How does a nanobody grip a mostly helical surface where charged side chains lie among small, nonpolar and aromatic ones? It has to cover the greasy patches without burying a charge that lacks a partner. The target here is a MerR family transcriptional regulator from Gammaproteobacteria, possibly just one domain of it. All structures and binding effects below are computed estimates that no experiment has tested.

Target sequence: MAVTGMIFDETAEITVVELCAACSVDQQMIKDLIAEGILELIDNGGEKTRLPYSSVRRTHTVVHLQRDLGVNLAGAALALELLERIEHLRARLRQR

Starting nanobody: QVQLVESGGGLVQAGGSLRLSCAASGSTSGIYLMGWYRQAPGKQRELVAAISSNGFIKYADSVKGRFTLSRDNAKNTVYLQMNSLKPEDTAVYYCNVEGPGDYWGQGTQVTVSS

Structure prediction before any mutation:
Amino acid sequence: MAVTGMIFDETAEITVVELCAACSVDQQMIKDLIAEGILELIDNGGEKTRLPYSSVRRTHTVVHLQRDLGVNLAGAALALELLERIEHLRARLRQR
Amino acid sequence: QVQLVESGGGLVQAGGSLRLSCAASGSTSGIYLMGWYRQAPGKQRELVAAISSNGFIKYADSVKGRFTLSRDNAKNTVYLQMNSLKPEDTAVYYCNVEGPGDYWGQGTQVTVSS
């Protein structure tokens, strides 16, 4: 039943305003996450106000890293990269 | 581990209603997001509705005004009330829970006949 190994392709989007509401953060936090490369606005040739819905998980993770470990955003970006690499490696191990 | 129990799918005529439920049990502390996705044959999975731990609800544009997501915090259960169903709502509906891990239900078929 390890559903985390099953990939469901998500194309959902979320606005900056909605992301702030979902994660209880202000827009400045979202701007800082974008500047650090942790989040990325969707470029569709129009307004740059939407992000992939997966941004909820990333934003939530950064908030918890800062709260729990006191890392700055550069540290949070590194931690996210490492966590994603761990997930990738774990997925490879389950294929064996 | 989080276990998910989905119920409420089935066959319904266009214009009808269904109510889906998804109960989370096990290690439920730290759950910050619960909701529903759906996948129709030949299409990509799409978000239907999700509720965050602080109560914010996001709906897909295609279901706004017709679907209502609600949560019973005491039971760690979310309900999706689907009204005014259309044939294009036909899909497998998956419960999703995010917390320390990412968990998905087995899916429940919703079929809306014209």

Numbering runs sequentially along each chain, with no antibody scheme. Replacements are always in the binder, and each design is compared with the parent, the best design so far.

What happens with Y32F and L33F together? In CDR1, Tyr32 rests against the target's Arg57 and His60, and Leu33 against its Tyr53.

Result: The pair is predicted to impair binding severely. The model finds no reliable pose, so the effects of losing a hydroxyl and adding a ring cannot be separated.

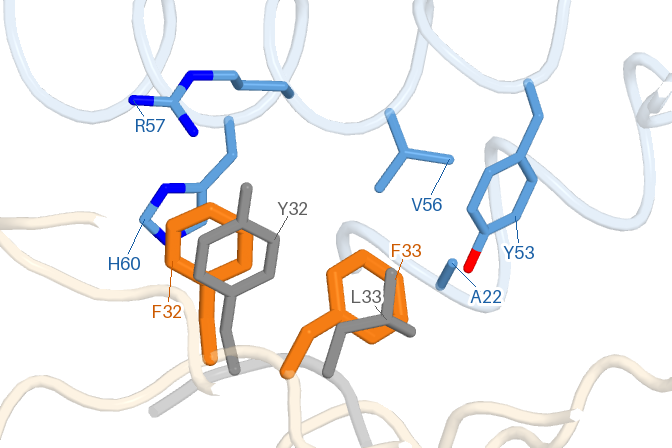
Y32F and L33F by target Tyr53, Arg57 and His60, with old side chains gray, new ones orange and target residues blue. Each close-up shows one of several predicted models, with close polar atoms joined by dashes; some don't hold up in repeat predictions, and the text doesn't count them.

How does L33S fare alone? It puts a small polar group in place of the leucine touching target Tyr53.

Result: Predicted affinity falls sharply, and the binder's placement becomes uncertain. Serine probably offers too little nonpolar surface for this spot.

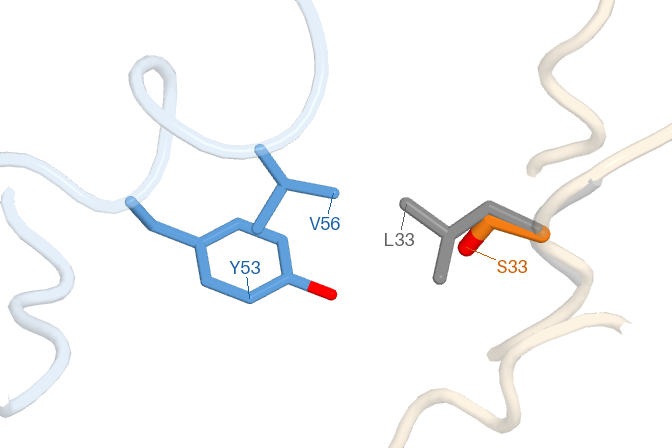
L33S laid onto the parent's pose, near target Tyr53 and Val56.

What about Y32F with F56G? Tyr32 lies on the target's Arg57 and His60, while Phe56 in CDR2 covers its Glu18, Ala21 and Ala22.

Result: This design underperforms badly in silico and has no dependable pose. Stripping the ring from the alanine patch is a plausible cause, though F56G is not tested alone.

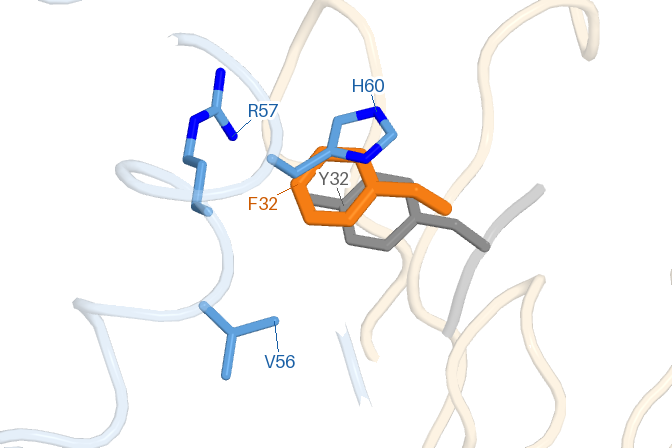
Y32F near target Val56, Arg57 and His60.

What do P100F and D102R do in CDR3? Neither Pro100 nor Asp102 has a lasting contact with the target.

Result: They are predicted to improve binding, and this design becomes the parent. Arg102 forms a salt bridge with target Glu10, despite lying near the positive target Arg57. Phe100 still has no steady partner. The charge reversal may explain the gain, but removing proline could also change the loop.

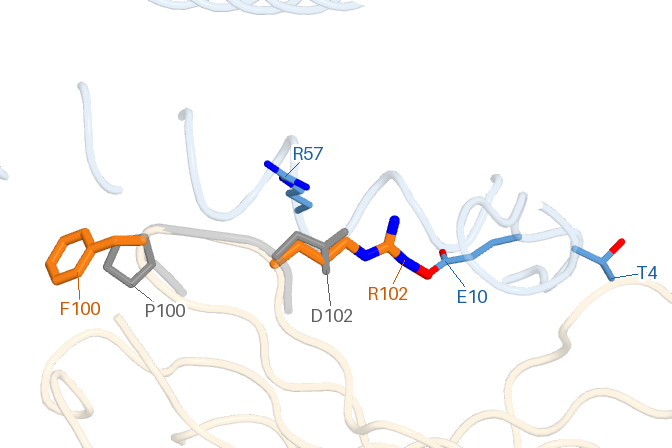
D102R and P100F with target Thr4, Glu10 and Arg57.

How does CDR2 respond to N54I and F56W? Asn54 hydrogen-bonds to the target's Ser24 and Ala21 backbone, and Phe56 sits on its Glu18, Ala21 and Ala22.

Result: The pair is expected to reduce affinity. Trp56 extends to target Ile14 and Tyr53, but Ile54 only grazes the old partners, and binder Ser52 loses its hold on target Ala22. The added packing apparently cannot repay the lost hydrogen bonds.

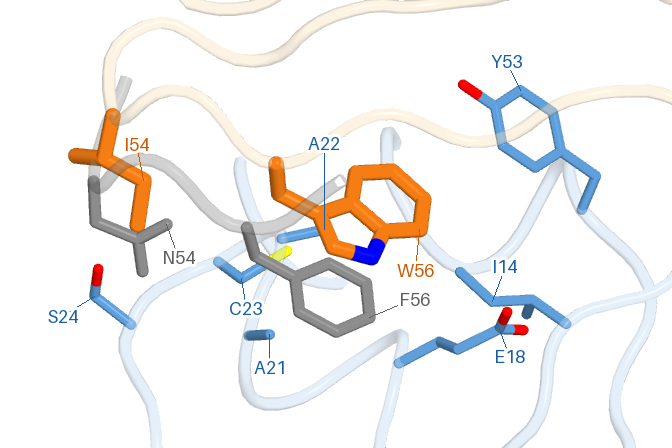
F56W and N54I with target Ile14, Glu18, Ala21, Ala22, Ser24 and Tyr53.

What follows from Y32Q and R102Y? Tyr32 contacts the target's Arg57 and His60, and Arg102 pairs with its Glu10.

Result: The design is inferior by the score, and its pose shifts. Gln32 retains only target His60. Tyr102 hydrogen-bonds to target Arg57 and lies against it and Glu87. Binder Phe100 reaches target His64, while Leu33 leaves target Tyr53. Losing the ring at 32 or the salt bridge may outweigh the new contacts.

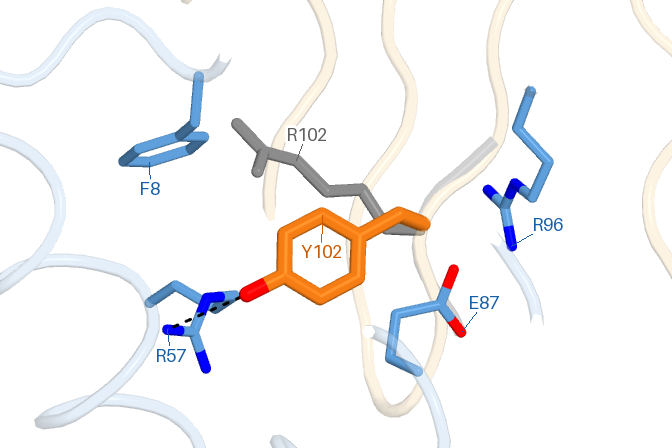
R102Y with target Phe8, Arg57 and Glu87, the old binder laid onto the new pose.

How do L33F and R102K compare with the parent? Leu33 touches target Tyr53, and Arg102 bridges to target Glu10.

Result: Predicted affinity drops steeply, with no trustworthy pose. Lysine preserves the charge, and L33F has already appeared in a poor design, so suspicion falls on the ring at 33 without clearing the lysine.

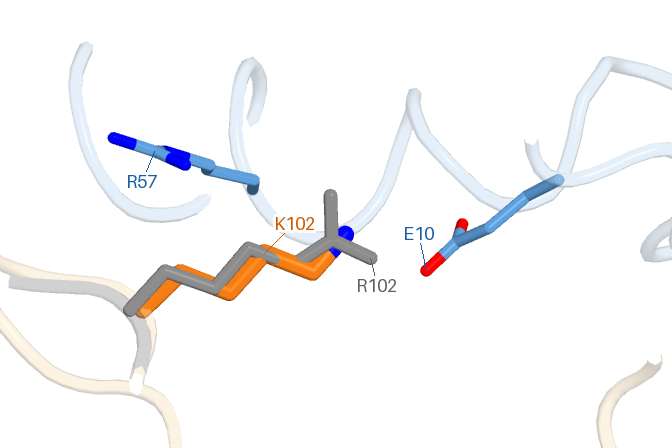
R102K laid onto the parent's pose, near target Glu10 and Arg57.

What does S52Y change? Ser52 in CDR2 nestles against target Ala22 and hydrogen-bonds to its backbone.

Result: The replacement is predicted to impair binding. Tyr52 meets target Ala22 and Val56 and hydrogen-bonds to target Tyr53, and binder Glu98 gains a salt bridge with target Arg57. However, the backbone bond goes, and binder Leu33 and Leu47 lose target Tyr53 and Ala12, respectively. The large ring probably displaces its neighbors.

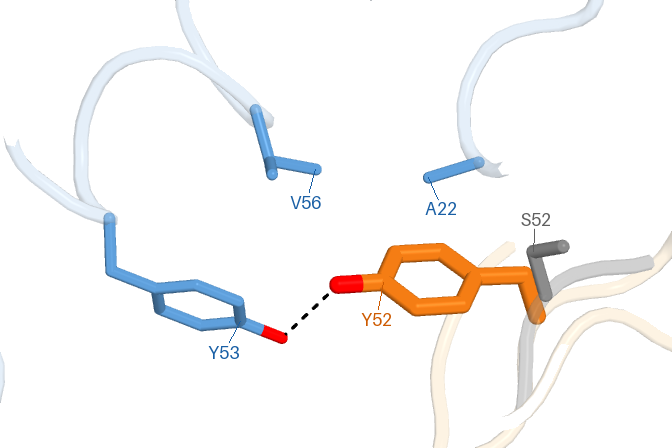
S52Y with target Ala22, Tyr53 and Val56.

What comes of Y32F with G101L? Tyr32 leans on the target's Arg57 and His60, whereas Gly101 in CDR3 has no consistent contact.

Result: The design outperforms the parent in silico and takes its place. Phe32 keeps both partners and adds target His64, and Leu101 lies along target Glu87 and Arg90. Binder Phe100 now meets target Thr61 and Leu83, and the Arg102 backbone bonds to target Glu87, although Leu33 leaves target Tyr53. Broader packing is the likely benefit, with the credit undivided. Evidently Phe32 is tolerated in this setting.

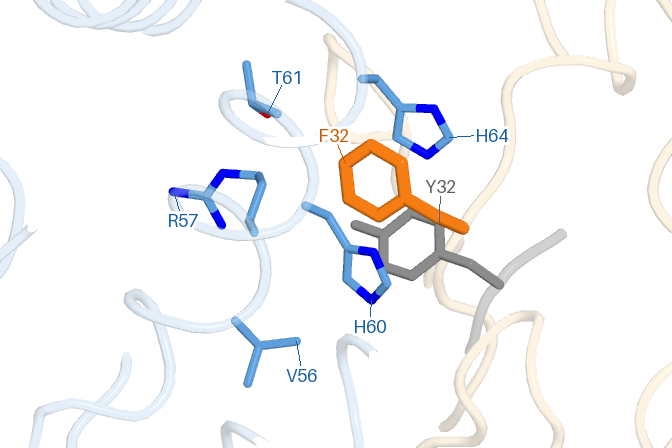
Y32F with target Arg57, His60, Thr61 and His64.

What is the effect of L101N? It puts a similarly sized amide where leucine contacts target Glu87 and Arg90.

Result: A large loss of affinity is expected, and no convincing pose emerges. Although both target residues are charged, the binder seems to use the hydrocarbon stems of their side chains, which suit leucine better.

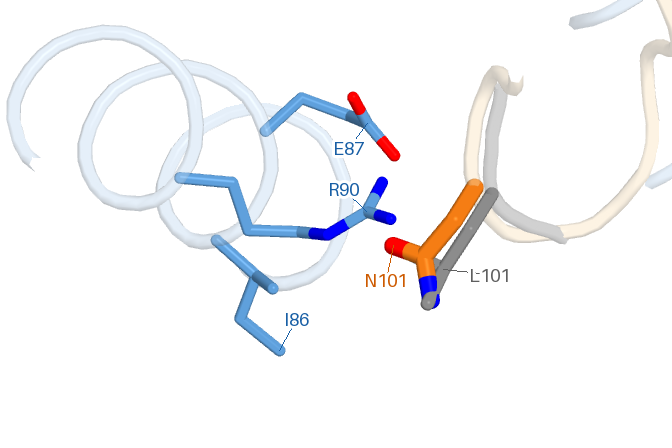
L101N laid onto the parent's pose, near target Ile86, Glu87 and Arg90.

Where do L33F and S52I lead? Leu33 now touches target Val56, and Ser52 retains its packing and backbone bond at target Ala22.

Result: This design is far inferior by the score and cannot be placed with confidence. Isoleucine lacks serine's bonding hydroxyl, and phenylalanine may again crowd position 33. Either could be responsible.

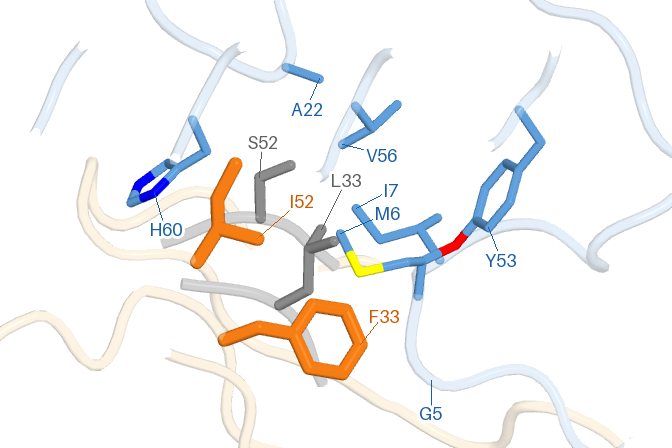
S52I and L33F near target Ala22, Tyr53, Val56 and His60.

How does L101F behave? An aromatic ring replaces the leucine lying on target Glu87 and Arg90.

Result: Predicted affinity is essentially unchanged, and the parent keeps Leu101. Phe101 adds target Leu83 and Ile86, and binder Trp104 meets target Phe8, but the Arg102 backbone loses a hydrogen bond to target Arg90. These changes may cancel. Nonpolar character seems to matter more here than exact shape.

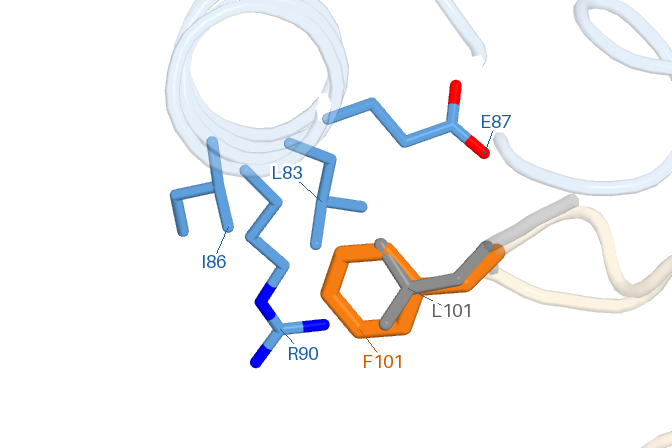
L101F with target Leu83, Ile86, Glu87 and Arg90.

What happens with A50R and Y103L? Ala50 in CDR2 only brushes target Tyr53, and Tyr103 in CDR3 scarcely reaches target Arg90.

Result: Together they are predicted to impair binding greatly. Arg50 settles against target Tyr53, while Leu103 remains marginal. Binder Phe32 and Leu33 gain target Thr61 and His60, respectively, but Ser52 and Leu101 lose their packing on target Ala22 and Arg90. An arginine without a charge partner may be costly, though the contacts do not clearly explain so large a loss.

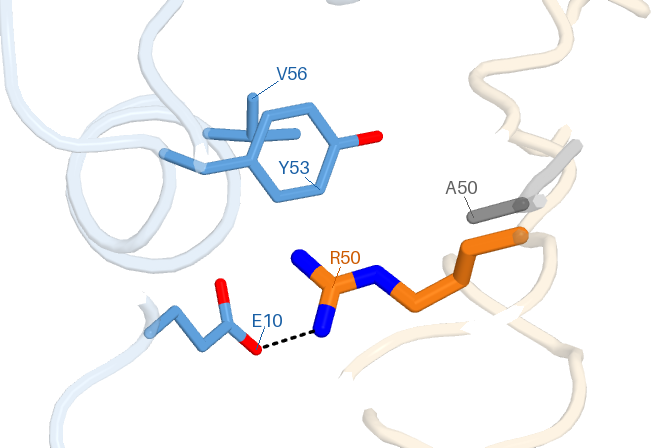
A50R with target Glu10, Tyr53 and Val56.

What about F32T and E98Y? Phe32 spans the target's Arg57, His60 and His64, and Glu98 in CDR3 now forms a salt bridge with that arginine.

Result: The design underperforms by a wide margin in silico, leaving the pose unresolved. Removing both a ring and an acid from around target Arg57 probably leaves it poorly matched.

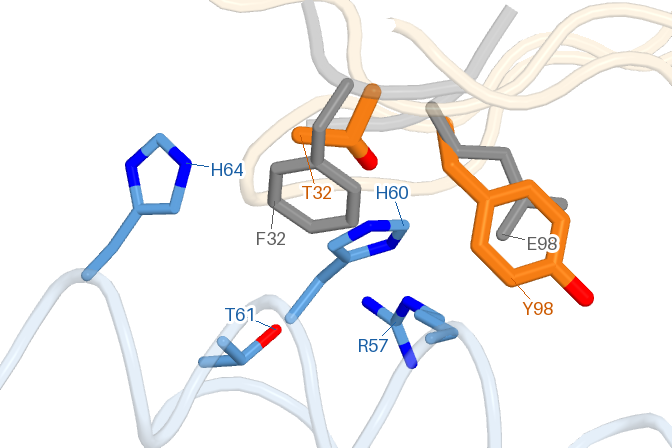
F32T and E98Y near target Arg57, His60, Thr61 and His64.

What does E98D do alone? It shortens by one carbon the acid that pairs with target Arg57.

Result: The replacement is expected to enhance affinity and is carried forward. Asp98 rests against target Arg57 without the salt bridge. Binder Phe32 gains target Thr61, Leu33 gains target His60, and Trp104 gains target Met6. Binder Ser52 loses its packing on target Ala22, and Lys58 no longer lies near the like-charged target Arg50. The shorter acid may let the surrounding surfaces fit more closely.

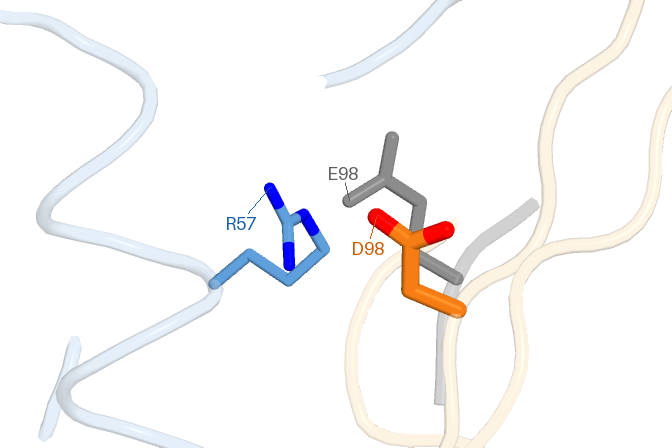
E98D beside target Arg57.

How do G99R and Y103D fare in CDR3? Gly99 just skims target Thr61, as Tyr103 does target Arg90.

Result: Predicted affinity falls a long way, and the pose moves. Asp103 forms salt bridges with target Arg90 and Arg94, and the binder's Phe100 backbone bonds to target Arg57, but Arg99 finds no stable partner. Binder Phe32 loses target Thr61 and His64, and Leu33 loses target Arg57. The new charge pairs apparently cannot offset the disturbed CDR1 packing.

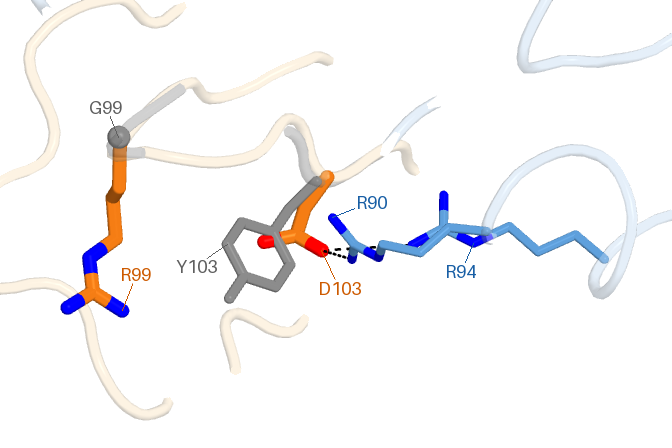
Y103D and G99R with target Arg90 and Arg94.

What is the effect of G99L alone? It adds a nonpolar side chain where glycine hardly contacts target Thr61.

Result: It is predicted to impair binding heavily, and no credible pose is found. Since arginine here also accompanies a large loss, the loop may need glycine's small size or backbone freedom.

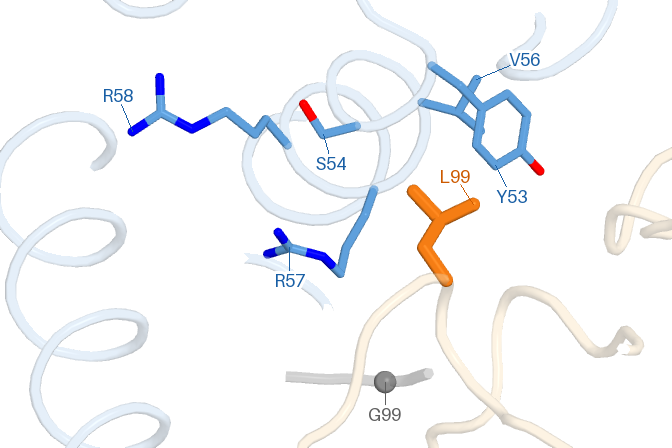
G99L laid onto the parent's pose, near target Tyr53, Val56 and Arg57.

The best design overall carries Y32F, E98D, P100F, G101L and D102R. It is far superior to the starting nanobody by the score, and its interface is modeled with confidence.

Final nanobody: QVQLVESGGGLVQAGGSLRLSCAASGSTSGIFLMGWYRQAPGKQRELVAAISSNGFIKYADSVKGRFTLSRDNAKNTVYLQMNSLKPEDTAVYYCNVDGFLRYWGQGTQVTVSS

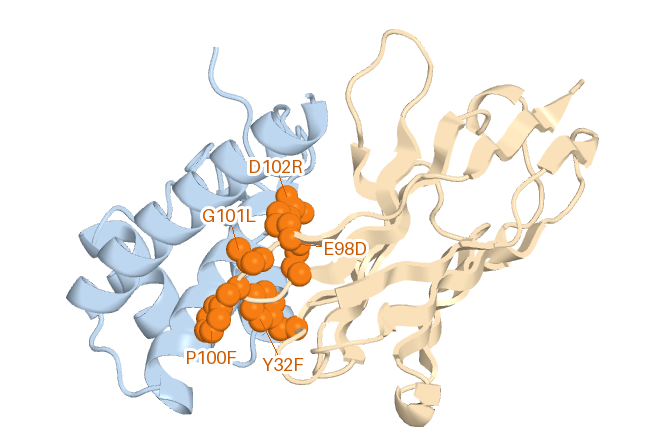
The final complex, with the target pale blue, the binder pale orange and side chains that differ from the start as orange spheres.

For this target, the predictions favor nonpolar cover on its helices, anchored by hydrogen bonds from CDR2. Binder position 32 suits an aromatic ring across target Arg57, His60, Thr61 and His64, with leucine beside it at 33. In CDR3, Phe100 covers target Thr61, His64, Leu65 and Leu83, and position 101 takes leucine or phenylalanine against target Arg90. The short acid Asp98 is preferred beside target Arg57. Arg102 also stays, although it ends up against target Arg57 and Glu87 without its earlier salt bridge.

In CDR2, the models favor small polar Ser52 and Asn54 for bonding to the target backbone at Ala21 and Ala22, Phe56 over those alanines, and the untested Lys58 paired with target Glu18. Framework Arg45, Leu47 and Trp104 complete the interface around target Met6, Phe8, Ala12 and Tyr53.

The predictions argue against serine at binder position 33, asparagine at 101, and bulk at 52 or 99. Phenylalanine at 33 and arginine at 50 also look unfavorable, though neither is tested alone. Extra contacts and salt bridges tend not to raise predicted affinity when they cost the existing fit.